# Designing an antibody Fv against a NEDD8 family protein

The target is a NEDD8 family protein from Opisthokonta: MQIKVKTLTGRDMPLDVEPQDKIIRIKEMMEEKEGISPAQQRLIFNGSQLNDDQTVQEAGIQAGASLHLVLTLRGGN

The starting Fv, with heavy (HC) and light (LC) chains each numbered sequentially, is: VH: QVQLQESGPGLVKPSETLSLTCSVSGASIDVYFDIWIRQPAGKGLEWIGRFFYDGDTNYNPSLRSRVTMSVDTSKNQFSLKLTSVTAADTAVYYCARHVLPEDSDGIKDYWGQGTLVTVSS VL: DIQMTQSPATLSASVGDRVSITCRASQSVGNYLAWYQQKPGKAPKLLIYKGSSLQSGVPSRFSGSGSGSEFTLTISSLQPDDFAIYYCQQSLNNPYTFGQGTKVEIK

Here is the predicted structure of the unmutated complex.
Amino acid sequence: MQIKVKTLTGRDMPLDVEPQDKIIRIKEMMEEKEGISPAQQRLIFNGSQLNDDQTVQEAGIQAGASLHLVLTLRGGN
Amino acid sequence: QVQLQESGPGLVKPSETLSLTCSVSGASIDVYFDIWIRQPAGKGLEWIGRFFYDGDTNYNPSLRSRVTMSVDTSKNQFSLKLTSVTAADTAVYYCARHVLPEDSDGIKDYWGQGTLVTVSS
Amino acid sequence: DIQMTQSPATLSASVGDRVSITCRASQSVGNYLAWYQQKPGKAPKLLIYKGSSLQSGVPSRFSGSGSGSEFTLTISSLQPDDFAIYYCQQSLNNPYTFGQGTKVEIK
Repeated sequence: MQIKVKTLTGRDMPLDVEPQDKIIRIKEMMEEKEGISPAQQRLIFNGSQLNDDQTVQEAGIQAGASLHLVLTLRGGN
Repeated sequence: QVQLQESGPGLVKPSETLSLTCSVSGASIDVYFDIWIRQPAGKGLEWIGRFFYDGDTNYNPSLRSRVTMSVDTSKNQFSLKLTSVTAADTAVYYCARHVLPEDSDGIKDYWGQGTLVTVSS
Repeated sequence: DIQMTQSPATLSASVGDRVSITCRASQSVGNYLAWYQQKPGKAPKLLIYKGSSLQSGVPSRFSGSGSGSEFTLTISSLQPDDFAIYYCQQSLNNPYTFGQGTKVEIK
């Protein structure tokens, strides 16, 4: 299914994901496109930060969903 | 400690514009949403809209043609404008900030005290 | 719009009672469901987020359960401080609608 990830520059990045994919996979796909390591990424959906270990299905993400990509303010840990 | 306070006129004439400002003290370095919610007297809560700190906005579709939110990050303030008001817009208006901490999946939930806005001749 | 329907509208109970409030969504909201408490003249206070996660600083007598289209807020032993109006809110689809509220009163 196709979703959109909105970057800090305002660009919508379309991604193809499956319900069983974990959120960390979305961050890896964004690394491939934008060069930002997953450790520096925060994904926000419906007012909540998503955990890496959640699946797309567990997070309630459906086709046409819009996620925000935000960089960590403190860097990784 | 984060604190929010609404300010603006308590009385607005029909067909005019309702304008409110939320002042936030105790600025956060985390990601946050700025939110407006209203409650007519003796009634339930209605979500008006939110402003993500990066500029992205979402408005309640029933109000979208009349509502504008704006943010002044240098003053740590955010504002609501609602045009062409009627008596149906009389309510207590709340501002809120939901902060998303980097180290949890939770929310730090901060609200103003609420301000009554009456739409009357 | 997703309609959120709470029951009962009013709940009369005694201190120490176990009480439950139900919230039903007109379509599935996954776990994007929050519970708020509101006392007269005050702003709402978040109790439960993501259906069952307890907000920091909220007493453990509060719990949330359910997913999809039916959710329950439970107070295991009602205290005097718990007399208030309770609202559910879905946050899956804009507009992020609230239930109509449940008033919990002293019997």

All structures and outcomes are computed rather than measured, with each effect drawn from a comparison of scores for predicted interfaces.

1. The first candidate has methionine in place of HC Phe52, tryptophan in place of HC Asp56 and tyrosine in place of HC Leu100. It is predicted to diminish binding sharply. In the starting design, Phe52 and Asp56 rest against target His68, with Asp56 also hydrogen bonding to it, while Leu100 covers target Ile44. Larger rings may crowd these sites, but no reliable pose emerges to show it. The starting design remains the current lead.

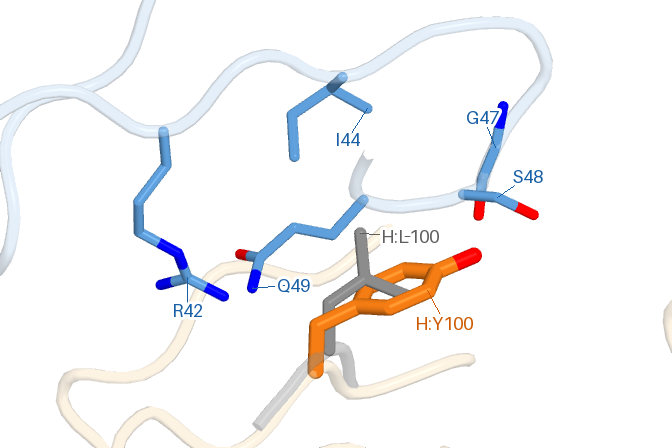
Tyrosine in place of HC Leu100, overlaid on the earlier pose near target Arg42, Ile44 and Gly47, with the old side chain gray, the new one orange and target residues blue. In every panel, a dashed line is a polar contact in that particular model; the text counts only contacts that most of the models share.

2. Phenylalanine in place of HC Ile29, tyrosine in place of HC Asp56, valine in place of HC Leu100 and tryptophan in place of LC Tyr32 give a candidate far inferior by the score. Tyr32 lies against target Phe45, Asn46 and Ala59 and hydrogen bonds to the Ala59 backbone. Tryptophan lacks its hydroxyl, one possible cost among several in a complex too uncertain to inspect.

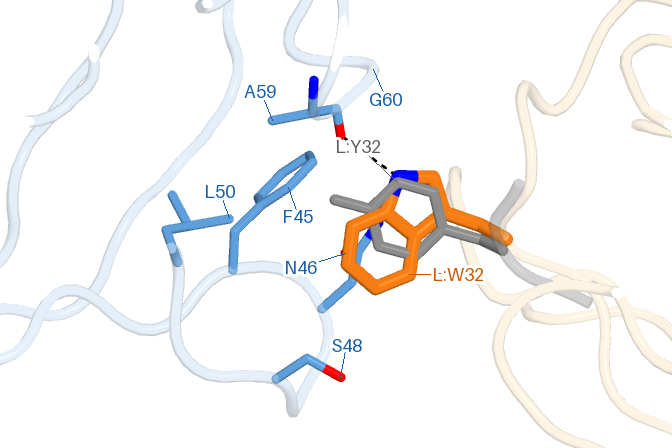
Tryptophan in place of LC Tyr32, with target Phe45, Asn46 and Ala59.

3. Next come arginine in place of HC Asp30, leucine in place of HC Pro101 and glycine in place of HC Ser104. Together they are predicted to destabilize the complex severely, leaving no dependable pose. Asp30 and Ser104 only graze the target, but the Pro101 backbone hydrogen bonds to target Arg42. Removing proline and adding glycine may loosen the HC CDR3 loop.

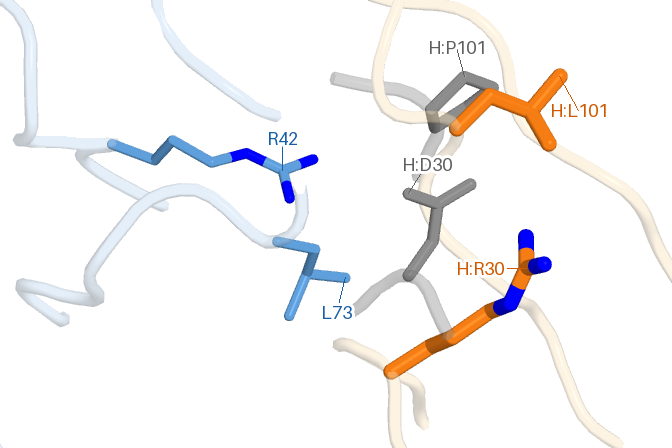
Leucine in place of HC Pro101 and arginine in place of HC Asp30, with target Arg42 and Leu73.

4. With tyrosine in place of HC Asp103 and asparagine in place of LC Leu92, the candidate is predicted to boost binding. Tyr103 packs against target Arg74, where aspartate made no lasting contact. Leu92 bonded to target Asn46 through its backbone, whereas Asn92 offers a side-chain amide well suited to that polar partner. HC Leu100 also gains contact with target Ser48. Either swap may contribute, and both enter the current lead.

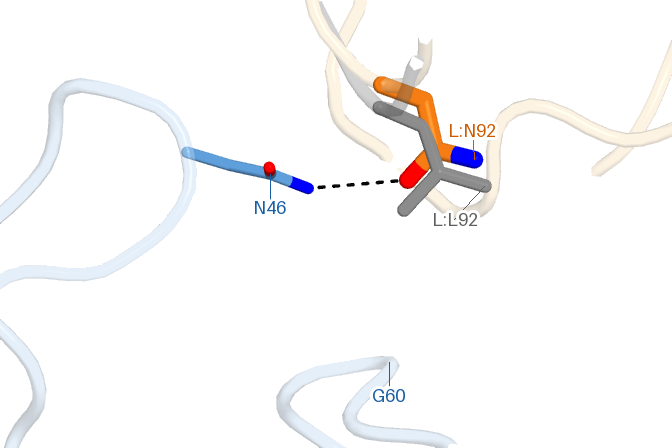
Asparagine in place of LC Leu92, with target Asn46 and Gly60.

5. This candidate carries serine in place of HC Asp54, arginine in place of HC Glu102 and tyrosine in place of LC Gly30. By the score it is greatly inferior. Glu102 packs against target Arg42 and Thr72 and hydrogen bonds along the target's tail, from Thr72 to Arg74; the other two residues contribute little contact. Reversing the charge could upset that network, but without a credible pose the cause stays open.

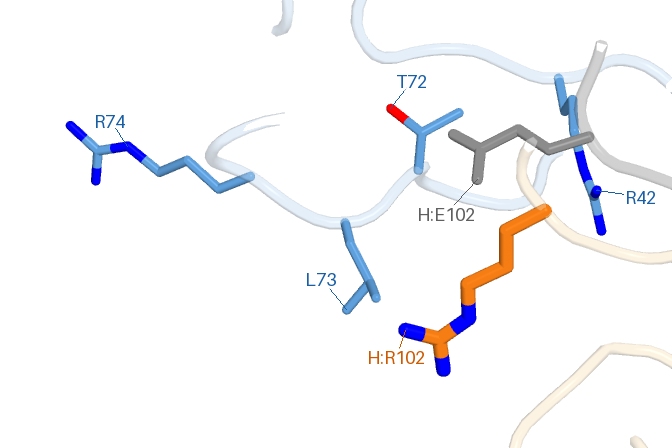
Arginine in place of HC Glu102, with target Arg42, Thr72, Leu73 and Arg74.

6. Methionine in place of HC Leu100, glutamate in place of HC Tyr103 and serine in place of LC Asn92 are predicted to diminish binding. Met100 keeps target Ile44 but loses Ser48, and the shorter Ser92 gives up the hydrogen bond to target Asn46. Bonds from HC Pro101 to target Arg42 and from LC Lys50 to target Gln49 also disappear. Glu103 and HC Glu102 form salt bridges with target Arg74 and Arg42, respectively, but these apparently do not compensate.

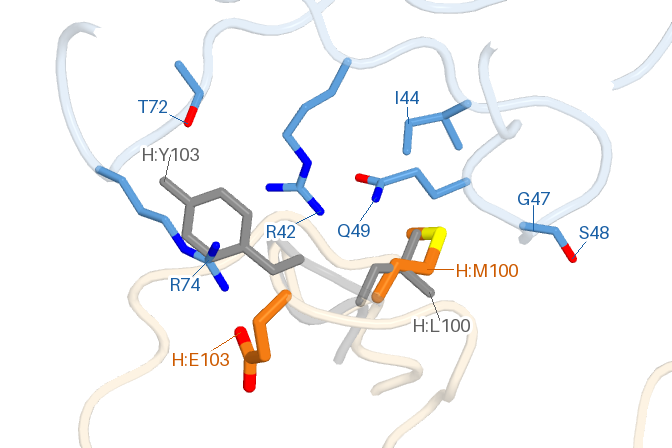
Methionine in place of HC Leu100 and glutamate in place of HC Tyr103, with target Arg42, Ile44, Ser48 and Arg74.

7. The swaps here are phenylalanine in place of HC Tyr53, serine in place of HC Asp54, proline in place of HC Tyr103 and tyrosine in place of LC Gly30. The result is superior by the score and becomes the current lead. Phe53 still covers hydrophobic target Val70, Ser54 brushes target Leu8, and Tyr30 adds packing against target Gly60, where the absence of a side chain leaves room for a ring. Pro103 gives up target Arg74 but may stiffen its loop. Ser54 and Tyr30 also appeared in candidate 5, so neither is harmful in every setting.

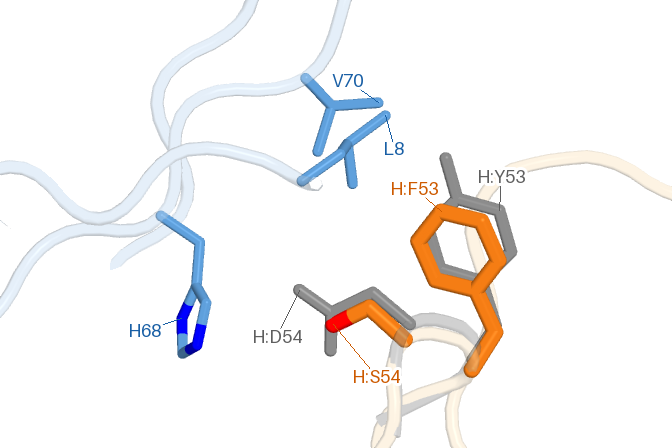
Phenylalanine in place of HC Tyr53 and serine in place of HC Asp54, with target Leu8, His68 and Val70.

8. A candidate with valine in place of HC Phe33, phenylalanine in place of HC Leu100 and arginine in place of LC Lys50 is predicted to destabilize the complex greatly. Phe33 and Leu100 both cover target Ile44, and Lys50 bonds to the target Gln49 backbone. No trustworthy pose results, but shrinking one hydrophobic residue while enlarging the other plausibly spoils their shared fit.

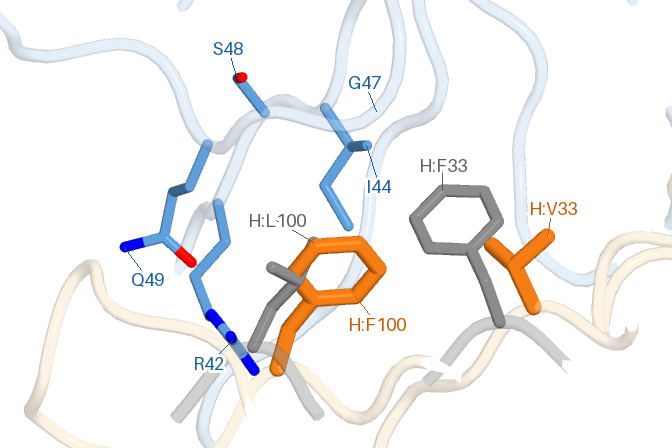
Phenylalanine in place of HC Leu100 and valine in place of HC Phe33, with target Arg42, Ile44, Gly47 and Ser48.

9. Tyrosine in place of HC Ser54, histidine in place of HC Asp56 and glutamine in place of LC Tyr32 prove far inferior by the score. In the current lead, Asp56 forms a salt bridge with target Lys6 besides its bond to His68. Histidine removes that negative charge, and glutamine removes the ring lying against target Asn46 and Ala59. Either loss could explain why the model finds no convincing pose.

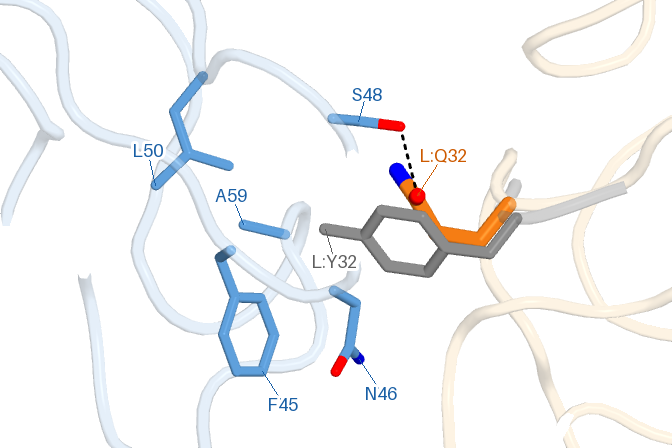
Glutamine in place of LC Tyr32, with target Phe45, Asn46 and Ala59.

10. All the swaps in this candidate are on the HC: tyrosine in place of Phe52, tryptophan in place of Phe53, aspartate in place of Pro101 and valine in place of Asp105. They are predicted to diminish binding steeply, and the pose is unresolved. Both phenylalanines pack against target Val70, and Phe52 also meets His68. That patch may lack room for larger rings, although losing the proline could matter too.

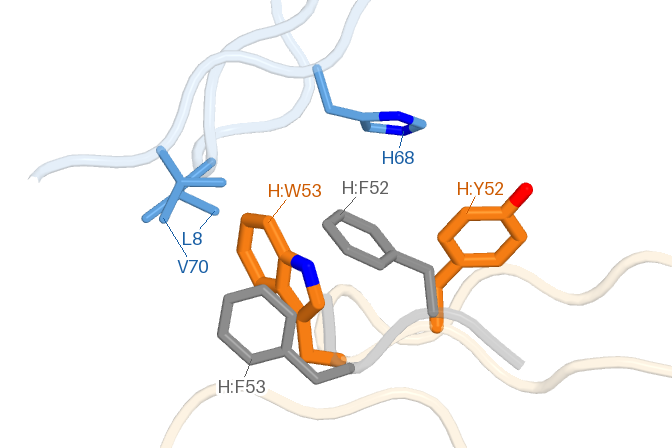
Tryptophan in place of HC Phe53 and tyrosine in place of HC Phe52, overlaid on the earlier pose near target Leu8, His68 and Val70.

11. Glutamate in place of HC Val31, tyrosine in place of HC Phe53, leucine in place of HC Pro101 and serine in place of LC Tyr30 are predicted to destabilize the complex strongly. Val31 packs against target Arg42 and Val70, so glutamate would put a charge beside hydrophobic surface, while serine removes the ring at target Gly60. No firm pose confirms either explanation. Tyr53 is a less likely culprit, since earlier leads carried it.

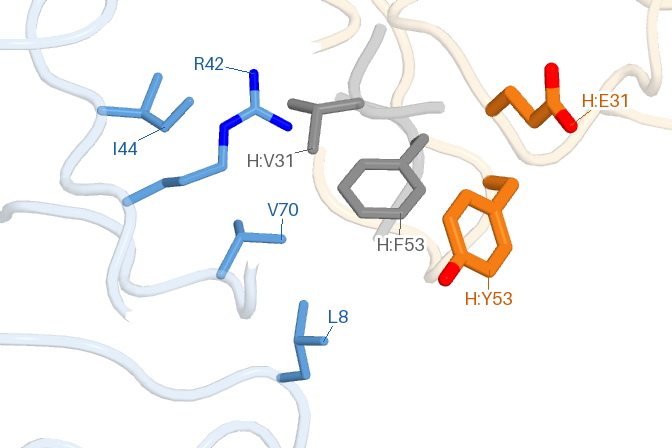
Glutamate in place of HC Val31 and tyrosine in place of HC Phe53, overlaid on the earlier pose near target Arg42, Ile44 and Val70.

12. With threonine in place of HC Ile29, lysine in place of HC Arg50, glycine in place of HC Leu100 and isoleucine in place of LC Tyr30, the candidate is far inferior by the score. Ile29 and Arg50 make little or no target contact. Glycine, however, removes the side chain covering target Ile44 and Ser48, a plausible reason that the Fv cannot be placed reliably.

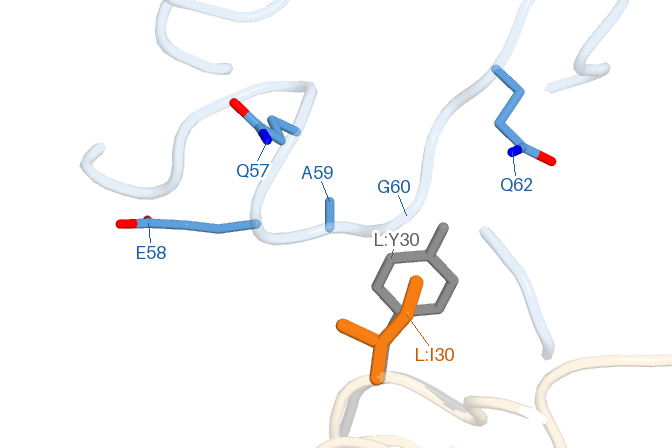
Isoleucine in place of LC Tyr30, overlaid on the earlier pose near target Ala59, Gly60 and Gln62.

13. Arginine in place of HC Glu102, glycine in place of LC Ser91 and isoleucine in place of LC Pro95 are predicted to boost binding, and all join the current lead. Arg102 exchanges contacts with target Arg42 and Thr72 for a hydrogen bond to the Leu73 backbone. Gly91 only skims target Asn46 and Ile95 makes no lasting contact, yet the backbones of LC Asn93 and Asn94 now bond to Asn46, suggesting that LC CDR3 has resettled. HC Phe52 also reaches target Ile44. Arg102 was part of candidate 5, so its value may depend on its neighbours.

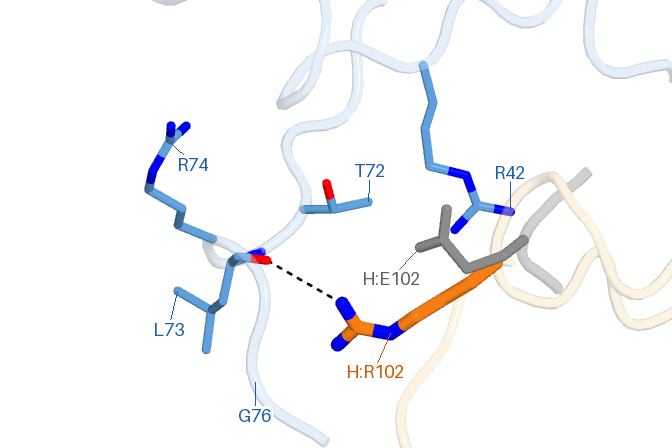
Arginine in place of HC Glu102, with target Arg42, Thr72, Leu73 and Arg74.

14. The next candidate has threonine in place of HC Asp56, serine in place of HC His98, asparagine in place of LC Tyr30 and methionine in place of LC Asn31. It is predicted to diminish binding greatly and yields no secure pose. Asp56 bonds to target His68, and Tyr30 now bonds to target Gln62 while covering Gly60. Their replacements are polar but may lack the reach to keep those contacts.

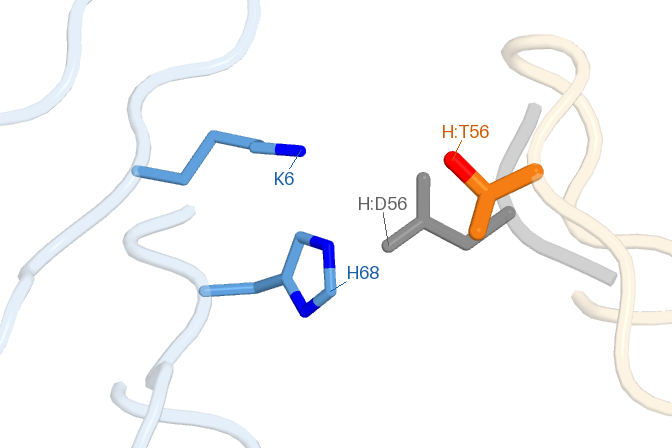
Threonine in place of HC Asp56, overlaid on the earlier pose near target Lys6 and His68.

15. Tyrosine in place of HC Arg50, alanine in place of HC Ser54, glutamate in place of LC Tyr30 and aspartate in place of LC Gly91 make a much inferior candidate by the score. Arg50 and Gly91 both border target Asn46, where a ring or a new acid might disturb the hydrogen bonds. Tyr30's ring is lost as well, and the uncertain pose cannot separate these effects.

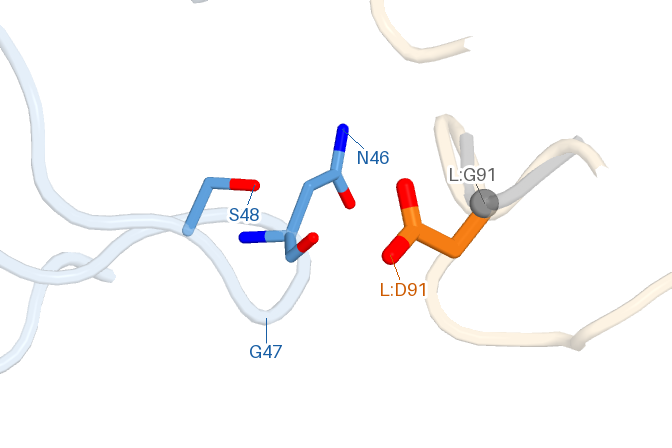
Aspartate in place of LC Gly91, overlaid on the earlier pose near target Asn46, Gly47 and Ser48.

16. Arginine in place of HC Asp30, aspartate in place of HC Ser54 and glycine in place of LC Tyr30 are predicted to destabilize the complex severely, with no reliable pose. The latter two swaps restore starting residues and forfeit the ring at target Gly60. Asp30 now forms a salt bridge with target Arg42, so arginine would probably turn attraction into repulsion.

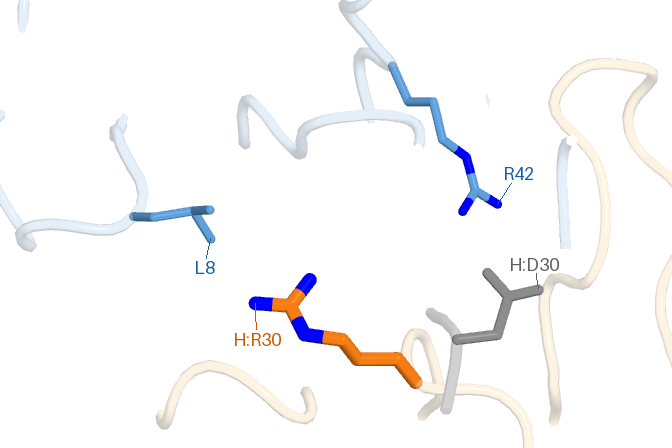
Arginine in place of HC Asp30, with target Leu8 and Arg42.

The best design is candidate 13, which has a confidently predicted interface and is far superior to the start by the score: VH: QVQLQESGPGLVKPSETLSLTCSVSGASIDVYFDIWIRQPAGKGLEWIGRFFFSGDTNYNPSLRSRVTMSVDTSKNQFSLKLTSVTAADTAVYYCARHVLPRPSDGIKDYWGQGTLVTVSS VL: DIQMTQSPATLSASVGDRVSITCRASQSVYNYLAWYQQKPGKAPKLLIYKGSSLQSGVPSRFSGSGSGSEFTLTISSLQPDDFAIYYCQQGNNNIYTFGQGTKVEIK

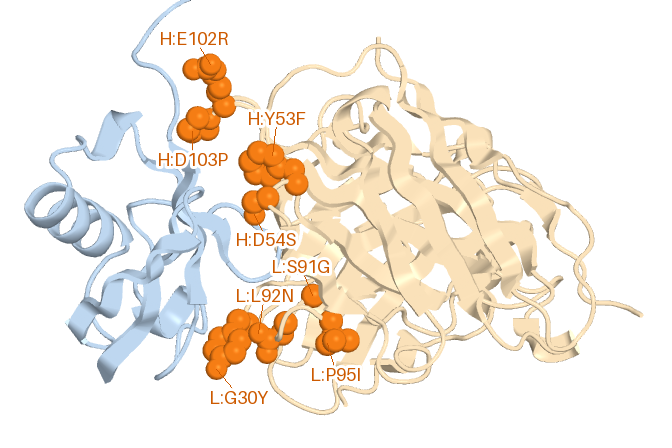
The final complex, with the target pale blue, the Fv pale orange and side chains that differ from the start as orange spheres.

The predictions favor hydrophobic cover for target Ile44, His68 and Val70, supplied by HC Val31, Phe33, Phe52, Phe53 and Leu100. At the edges, they favor acids at HC Asp56 and Asp30, facing target His68 and Arg42, with Arg42 also bonded by the backbones of HC Leu100 and Pro101. Target Asn46 suits the amide of LC Asn92 and the neighbouring backbone, while the target loop from Ala59 to Gln62 suits LC Tyr30 and Tyr32, which combine packing with hydrogen bonds.

Because every candidate combines swaps, these preferences are inferences. The predictions argue against resizing HC Leu100, removing HC Pro101 or Asp56, replacing the two LC tyrosines, putting arginine at HC position 30, or trading established packing and hydrogen bonds for new salt bridges.